Engineer: A histidine stands out in the largely hydrophobic site on this target, a heme NO-binding protein from Verrucomicrobiota.

The target sequence: MYGLVNKAVQGLVIENYGEETWDKIRERANVDVEMFISNESYKDSLTYDLLVAASEIVNQPASELLRLLGHYWITEIAVQHYGAMMDAGGNSFVEFMRNLPNFHGRVAMIFPNLKPPTFTILKEEKNSLHLVYESARNGLEMFVVGLLEGLAKRHGIKIKIDQSEFKSTQPVEGVNQTLFLVSWDSIS

The starting minibinder: NESFEEAVEYLRKKARELFKDLIDIGENGFSEEKWEKKIREYKEAIEEFAEENEDDEKVVDKADSFLLVADEFKDPKNFFSMLPFAEA

Predicted starting complex, target first:
């Protein structure tokens, strides 16, 4: 993962629990890196070790920390670190999700050995999306939930997300598949 | 062939440099002018490469596909909102 992900974990921990707790988490995770470089690549195990250590020290499920991380990224990091207002007047939530495969397609062109996740809209209804999440990375479903919730909030809607196992006719070994049933109230 | 593979590697290198530079701009004094300048420099490099290889249709077609990278990354708000989905 890029260092900006690890910086996001650090920022989430410091803001909610303080720097002393971050120091304990870093020590427990055996992470010797004191300053993450945002555009440098780090091993995925470093990020997972931080999340496991954080979960143990702050007495919260790692899934809940991942959900908070997703919210933190969309709502706090984008506003604080990039100086641009994350404008809800641009694409709608649905238009954002429709364009996401194009972004991932460009990332895959740049990094041919990287297997980026895929987000496929199976069904689009007036107030719902059936979204398939596929990733080679394990256990990030709740991070995606947090990202979706934060993104939807930025676009002025409150979503409900129900997870289920995706039953593919062509399952791919080493790739996790999750169905997100995303819905929201009709606001005419 | 080896000439086409070399062209693809050049194009990927330029796109990777852009991707890393855009992340750095976001952290180190973001401005729309810096963002637009990096996008423009990338586009100019790809277009120049296509001109240098104008007789090779496969290379030109590949260079054209790499110009789509610039279009996708042109809006910093979209870039930073979609980036964490690429890490998931």
């Amino acid at each position: 993962m890029y260092g900006l992900v690890n910086k996001a974990v650090q920022g989430l921990v410091i803001e909610n629990y303080g720097e002393e707790t971050w120091d304990k988490i870093r020590e427990r995770a055996n992470v010797d890196v004191e300053m993450f470089i945002s555009n440098e690549s780090y091993k995925d195990s470093l990020t997972y070790d931080l999340l496991v250590a954080a979960s143990e020290i702050v007495n919260q499920p790692a899934s809940e920390l991942l959900r908070l991380l997703g919210h933190y990224w969309i709502t706090e990091i984008a506003v604080q670190h990039y100086g641009a207002m994350m404008d809800a007047g641009g694409n709608s939530f649905v238009e954002f999700m429709r364009n996401l495969p194009n972004f991932h397609g460009r990332v895959a062109m740049i990094f041919p050995n990287l297997k980026p996740p895929t987000f496929t809209i199976l069904k689009e209804e007036k107030n719902s999306l059936h979204l398939v999440y596929e990733s080679a990375r394990n256990g990030l479903e709740m991070f995606v939930v947090g990202l979706l919730e934060g993104l939807a909030k930025r676009h002025g809607i409150k979503i409900k997300i129900d997870q289920s196992e995706f039953k593919s006719t062509q399952p791919v070994e080493g790739v996790n598949q999750t169905l997100f049933l995303v819905s929201w109230d009709s606001i005419s | 062939n080896e000439s086409f593979e070399e062209a693809v590697e050049y194009l990927r290198k330029k796109a990777r440099e852009l991707f890393k530079d855009l992340i750095d701009i976001g952290e180190n004094g973001f401005s729309e002018e810096k963002w637009e300048k990096k996008i423009r420099e990338y586009k100019e490099a790809i277009e120049e490469f296509a001109e240098e290889n104008e007789d090779d249709e496969k290379v030109v077609d590949k260079a054209d596909s790499f110009l789509l990278v610039a279009d996708e990354f042109k809006d910093p708000k979209n870039f930073f909102s979609m980036l964490p989905f690429a890490e998931a």

Analyst: Every structure and outcome here is predicted, and none is measured. Swaps are in the binder, and the residues they touch are the target's. Each trial is compared with the baseline, the best design so far.

Engineer: Take E72R/A88V. E72, in helix 3, touches N102, F103 and R106, while terminal A88 rests on Y133 and F143.

Analyst: Predicted binding is far weaker. V88 reaches more hydrophobic residues, but R72 leaves F103. A positive charge beside target R106 is a plausible cause.

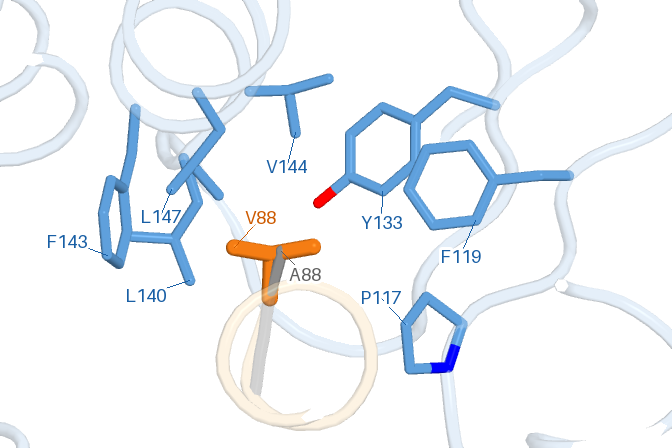
A88V near target F119, Y133 and F143, with the old side chain gray, the new one orange and target residues blue. Here and below, any dashes link polar atoms that lie close in one sampled model; the text counts only contacts that most of the models share.

Engineer: What about L68G/E72D/F85L? L68 and E72 both meet R106, and F85 sits among F96, L100, F119, L147 and L148.

Analyst: It scores far below the baseline. D72 forms a salt bridge with R106, but G68 hardly reaches it, and L85 loses F96, L148 and a backbone hydrogen bond to H104. Lost packing probably outweighs the new charge pair.

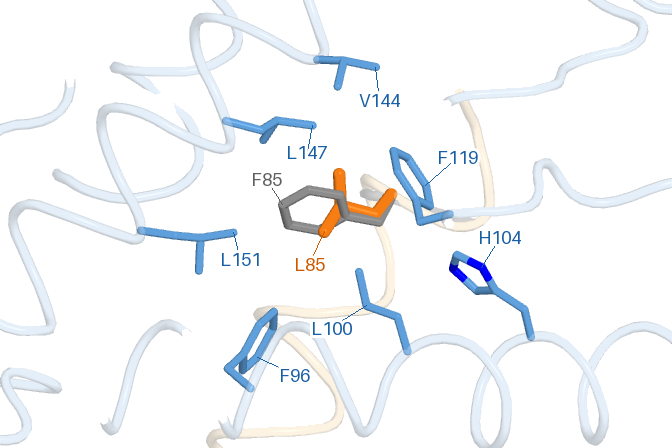
F85L among target F96, L100, F119 and L147.

Engineer: And R12W/G26I? R12 hydrogen-bonds to the M109 backbone and touches P112; G26 grazes H81 and Y82.

Analyst: The pair is predicted to be very harmful. The model cannot place this binder reliably, so contacts offer no explanation.

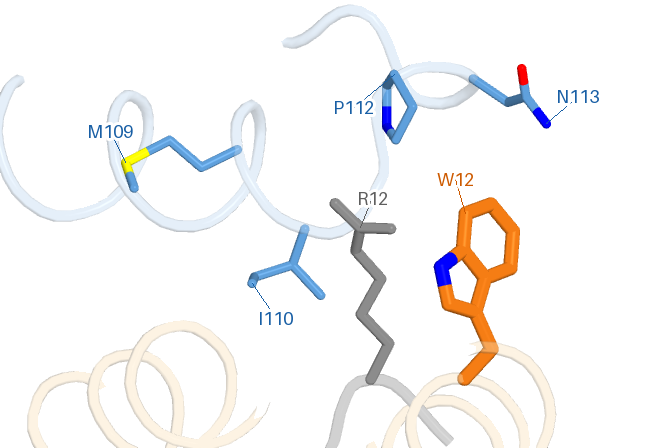
R12W beside target M109, I110 and P112.

Engineer: How does R16Q/S81L/M82S fare? R16 contacts I110 and F111. In helix 4, S81 touches F96 and hydrogen-bonds to R154, while M82 lies against F96, N99, L100 and F103.

Analyst: Predicted affinity rises, making this the baseline. Q16 keeps arginine's contacts, L81 meets I74 and F96, and S82 retains only F103. Leucine may suit those hydrophobic neighbours better than serine, though no swap is isolated.

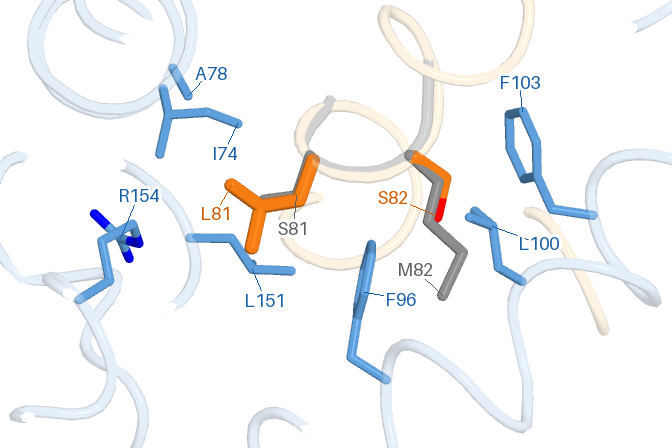
S81L/M82S with target I74, F96 and F103.

Engineer: Consider F19A/E72I/S82L. F19 touches Y2 and F111, E72 now also hydrogen-bonds to the F103 backbone, and S82 touches F103.

Analyst: Predicted binding is greatly reduced. L82 adds V107, but A19 only brushes Y2, I72 keeps just its F103 packing, and the binder shifts. Removing anchors on separate helices may unseat it.

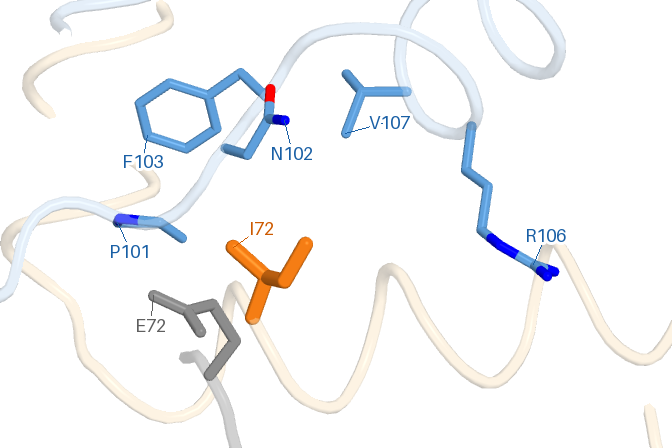
E72I beside target N102, F103 and R106.

Engineer: What of K20D/P84N/A86D? K20 contacts N39, P84 nestles against W73 and L147, and A86 touches F103, its backbone bonded to H104.

Analyst: That scores far below the baseline, with no dependable pose. Burying polar groups in a hydrophobic pocket could be costly, but no contacts confirm this.

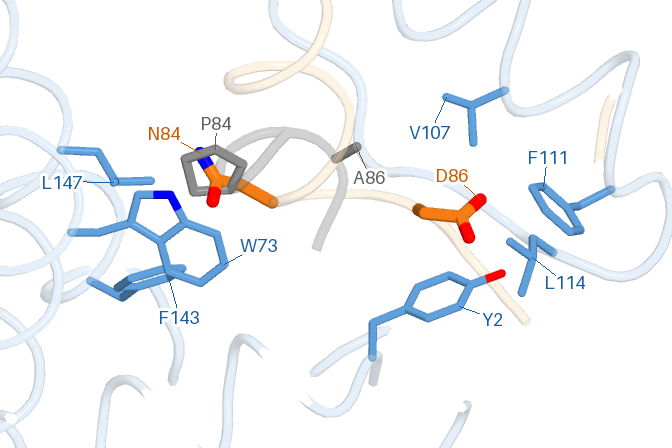
P84N/A86D laid onto the earlier design's pose, near target W73, V107 and L147.

Engineer: And A86L/E87F? A86 sits by F103 and H104; E87 touches M1 and V5 and forms a salt bridge with R137.

Analyst: Predicted binding is improved, and both swaps carry forward. L86 meets H104 and V107. F87 lies against Y2, L4 and V5, giving up the salt bridge but keeping a backbone bond to R137. Together they probably fill the nonpolar pocket better.

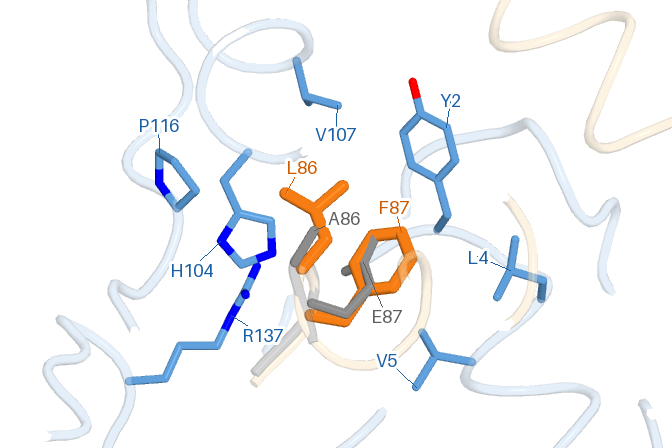
A86L/E87F with target Y2, L4, V5, H104 and V107.

Engineer: How about F79L/F80L/L86N? F79 touches F103, F80 touches Y82, and L86 contacts H104 and V107.

Analyst: Predicted affinity falls. L80 and N86 keep those neighbours, but L79 scarcely reaches F103. The missing ring or a polar amide beside target V107 could be responsible.

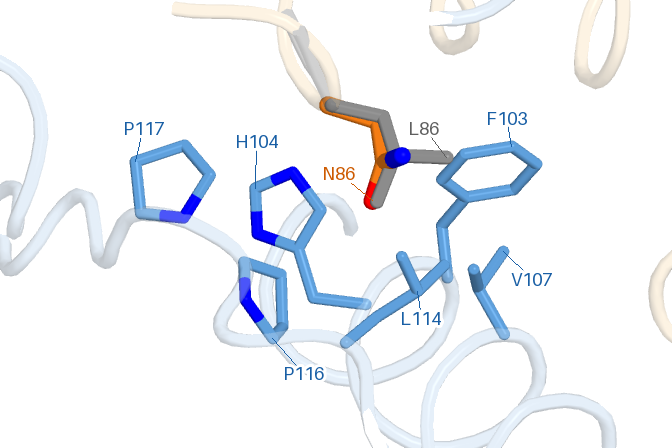
L86N near target F103, H104 and V107.

Engineer: What happens with E48K/K77A/A88V? E48 has no lasting contact, K77 touches M86 and bonds to the backbone of target A88, and binder A88 meets Y133 and F143.

Analyst: Predicted binding is essentially unchanged, so the baseline stays. Neither K48 nor A77 holds a contact, while V88 adds F119 and V144. Valine seems tolerable here, which points toward E72R as the problem in the first trial.

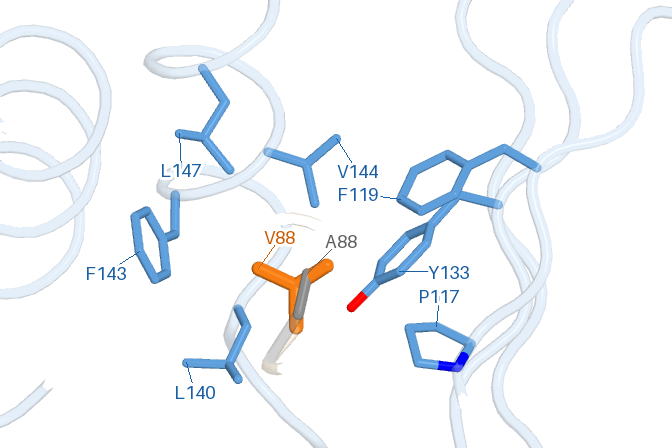
A88V among target F119, Y133, F143 and V144.

Engineer: And N78W/F87V? N78 grazes F96, while F87 contacts Y2, L4 and V5.

Analyst: The pair is predicted to be harmless, scoring about level, and is not kept. W78 spreads over F96, N99, L100 and F103, and V87 touches V5 and W73. A gain may offset a loss, or both may matter little.

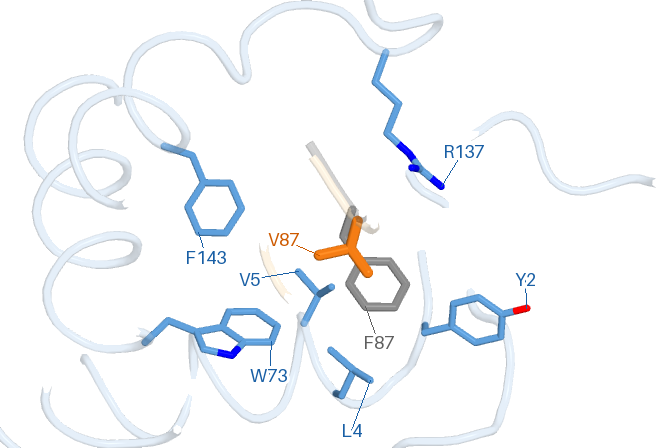
F87V beside target Y2, L4, V5 and W73.

Engineer: Take A15G/K20F/E32K. A15 touches I110, K20 touches N39, and E32 touches M85.

Analyst: This scores above the baseline and replaces it. F20 settles against Y2, N39 and F111, while G15 and K32 make little or no contact. The new aromatic packing is a likely contributor, although the swaps cannot be separated.

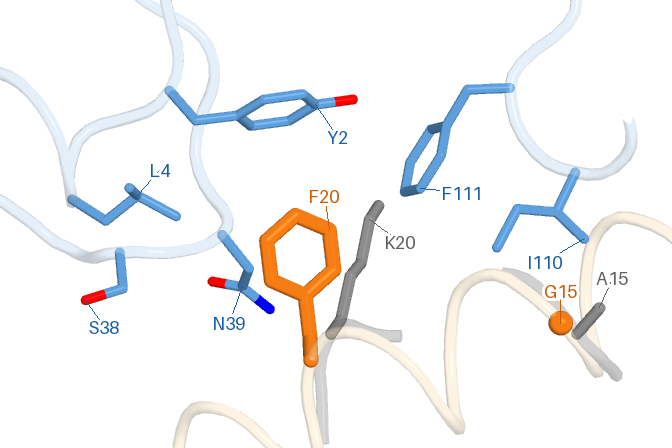
A15G/K20F with target Y2, N39, I110 and F111.

Engineer: What about S82V/P84R/A88S? S82 meets F96 and F103, P84 meets W73 and L147, and A88 makes backbone bonds to Y133 and S135.

Analyst: Predicted affinity falls sharply. V82 adds L100, R84 bonds to W73 but leaves L147, and S88 loses the Y133 bond. A long, charged side chain probably fits poorly in proline's hydrophobic niche.

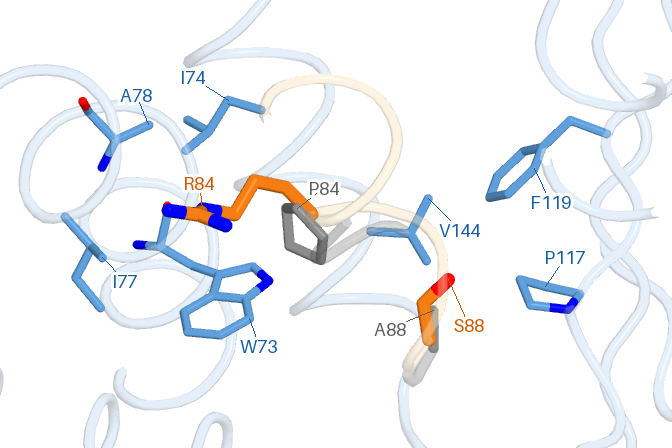
P84R/A88S near target W73, I74, F119 and V144.

Engineer: And G15T/L81N? G15 skims I110, and L81 is surrounded by I74, Y82, F96 and L151.

Analyst: Predicted binding is much weaker. T15 contacts I110, while N81 loses L151 and hydrogen-bonds to Y82 and R154. Such bonds may not repay the lost hydrophobic burial, consistent with the earlier serine here, though T15 could share the blame.

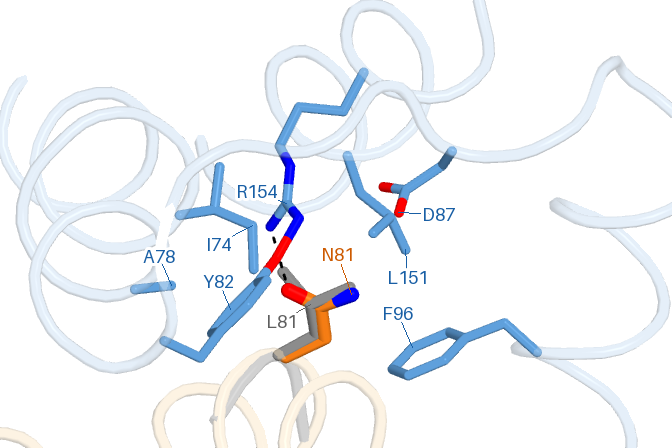
L81N among target I74, Y82, F96, L151 and R154.

Engineer: How does I23S/F66M do? I23 only brushes L4 and S38, while F66 covers M109 and I110.

Analyst: It is predicted to be harmful. S23 remains marginal, M66 keeps only I110, and binder E27 loses its hydrogen bond to S38. Thinner coverage of these patches may explain it.

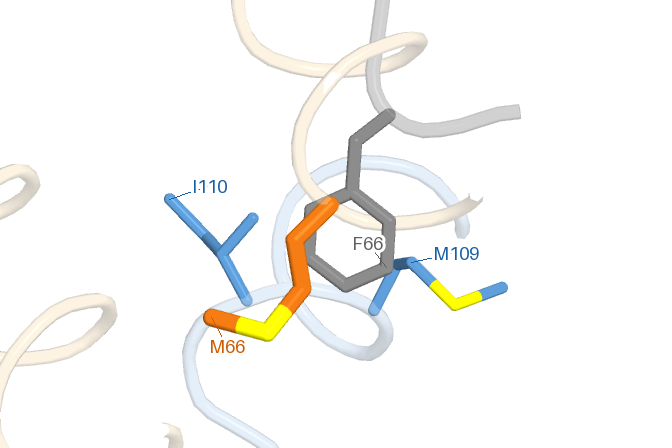
F66M beside target M109 and I110.

Engineer: And E27D/S82E/L86V? E27 pairs with K7 and bonds to S38, S82 touches F96 and F103, and L86 meets F103, H104 and V107.

Analyst: Predicted binding is reduced. D27 keeps K7 but trades S38 for H81, and V86 lies against F103, V107 and L114. E82 puts a charge among F96, L100 and F103, a plausible penalty.

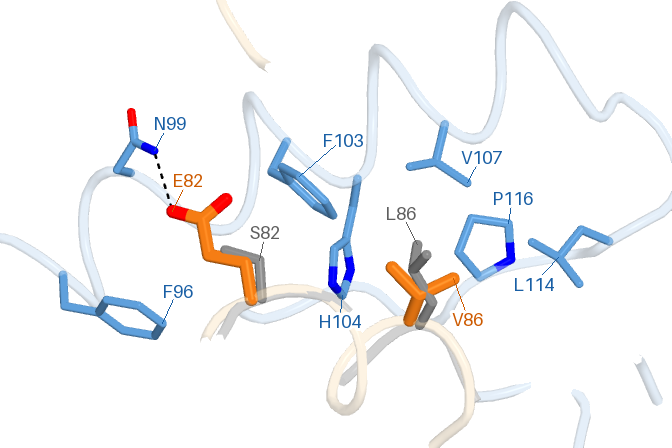
S82E/L86V with target F96, F103, H104 and V107.

Engineer: Which design comes out best overall?

Analyst: The one carrying A15G/R16Q/K20F/E32K/S81L/M82S/A86L/E87F. Its predicted binding is far stronger than the starting design's, and its interface is modelled with confidence.

Its sequence: NESFEEAVEYLRKKGQELFFDLIDIGENGFSKEKWEKKIREYKEAIEEFAEENEDDEKVVDKADSFLLVADEFKDPKNFFLSLPFLFA

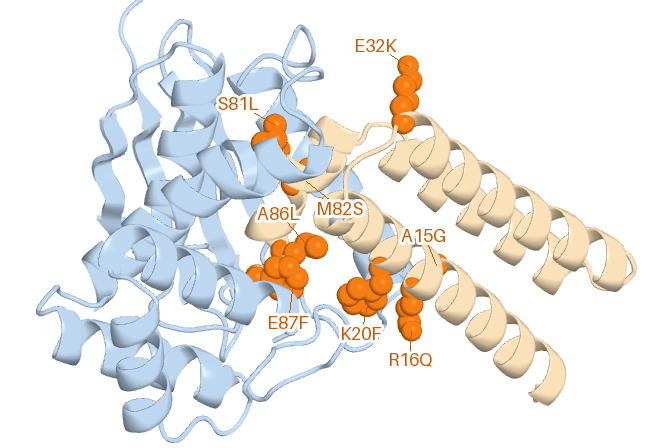
The final complex, with the target pale blue, the binder pale orange and side chains that differ from the start as orange spheres.

Engineer: So what does this target want from a binder?

Analyst: The predictions favor a hydrophobic C-terminal stretch filling the pocket around target H104. On the binder, that means leucine at 81 and 86, proline at 84, phenylalanine at 85, and a nonpolar residue at 87. Small serine suits 82, while alanine or valine at 88 preserves backbone bonds to target Y133 and S135.

Outside the pocket, they favor binder aromatics at 19, 20 and 66 against target M109 through F111, and at 79 against F103. They also favor glutamate at 72 beside target R106, and retain it at 27 beside K7 and S38.

Because the swaps come in groups, each preference is an inference. The patterns to avoid appear to be polar or charged side chains at binder 81, 84 and 86, a charge at 82, arginine facing target R106, and smaller replacements for the rings at 19, 66 and 85.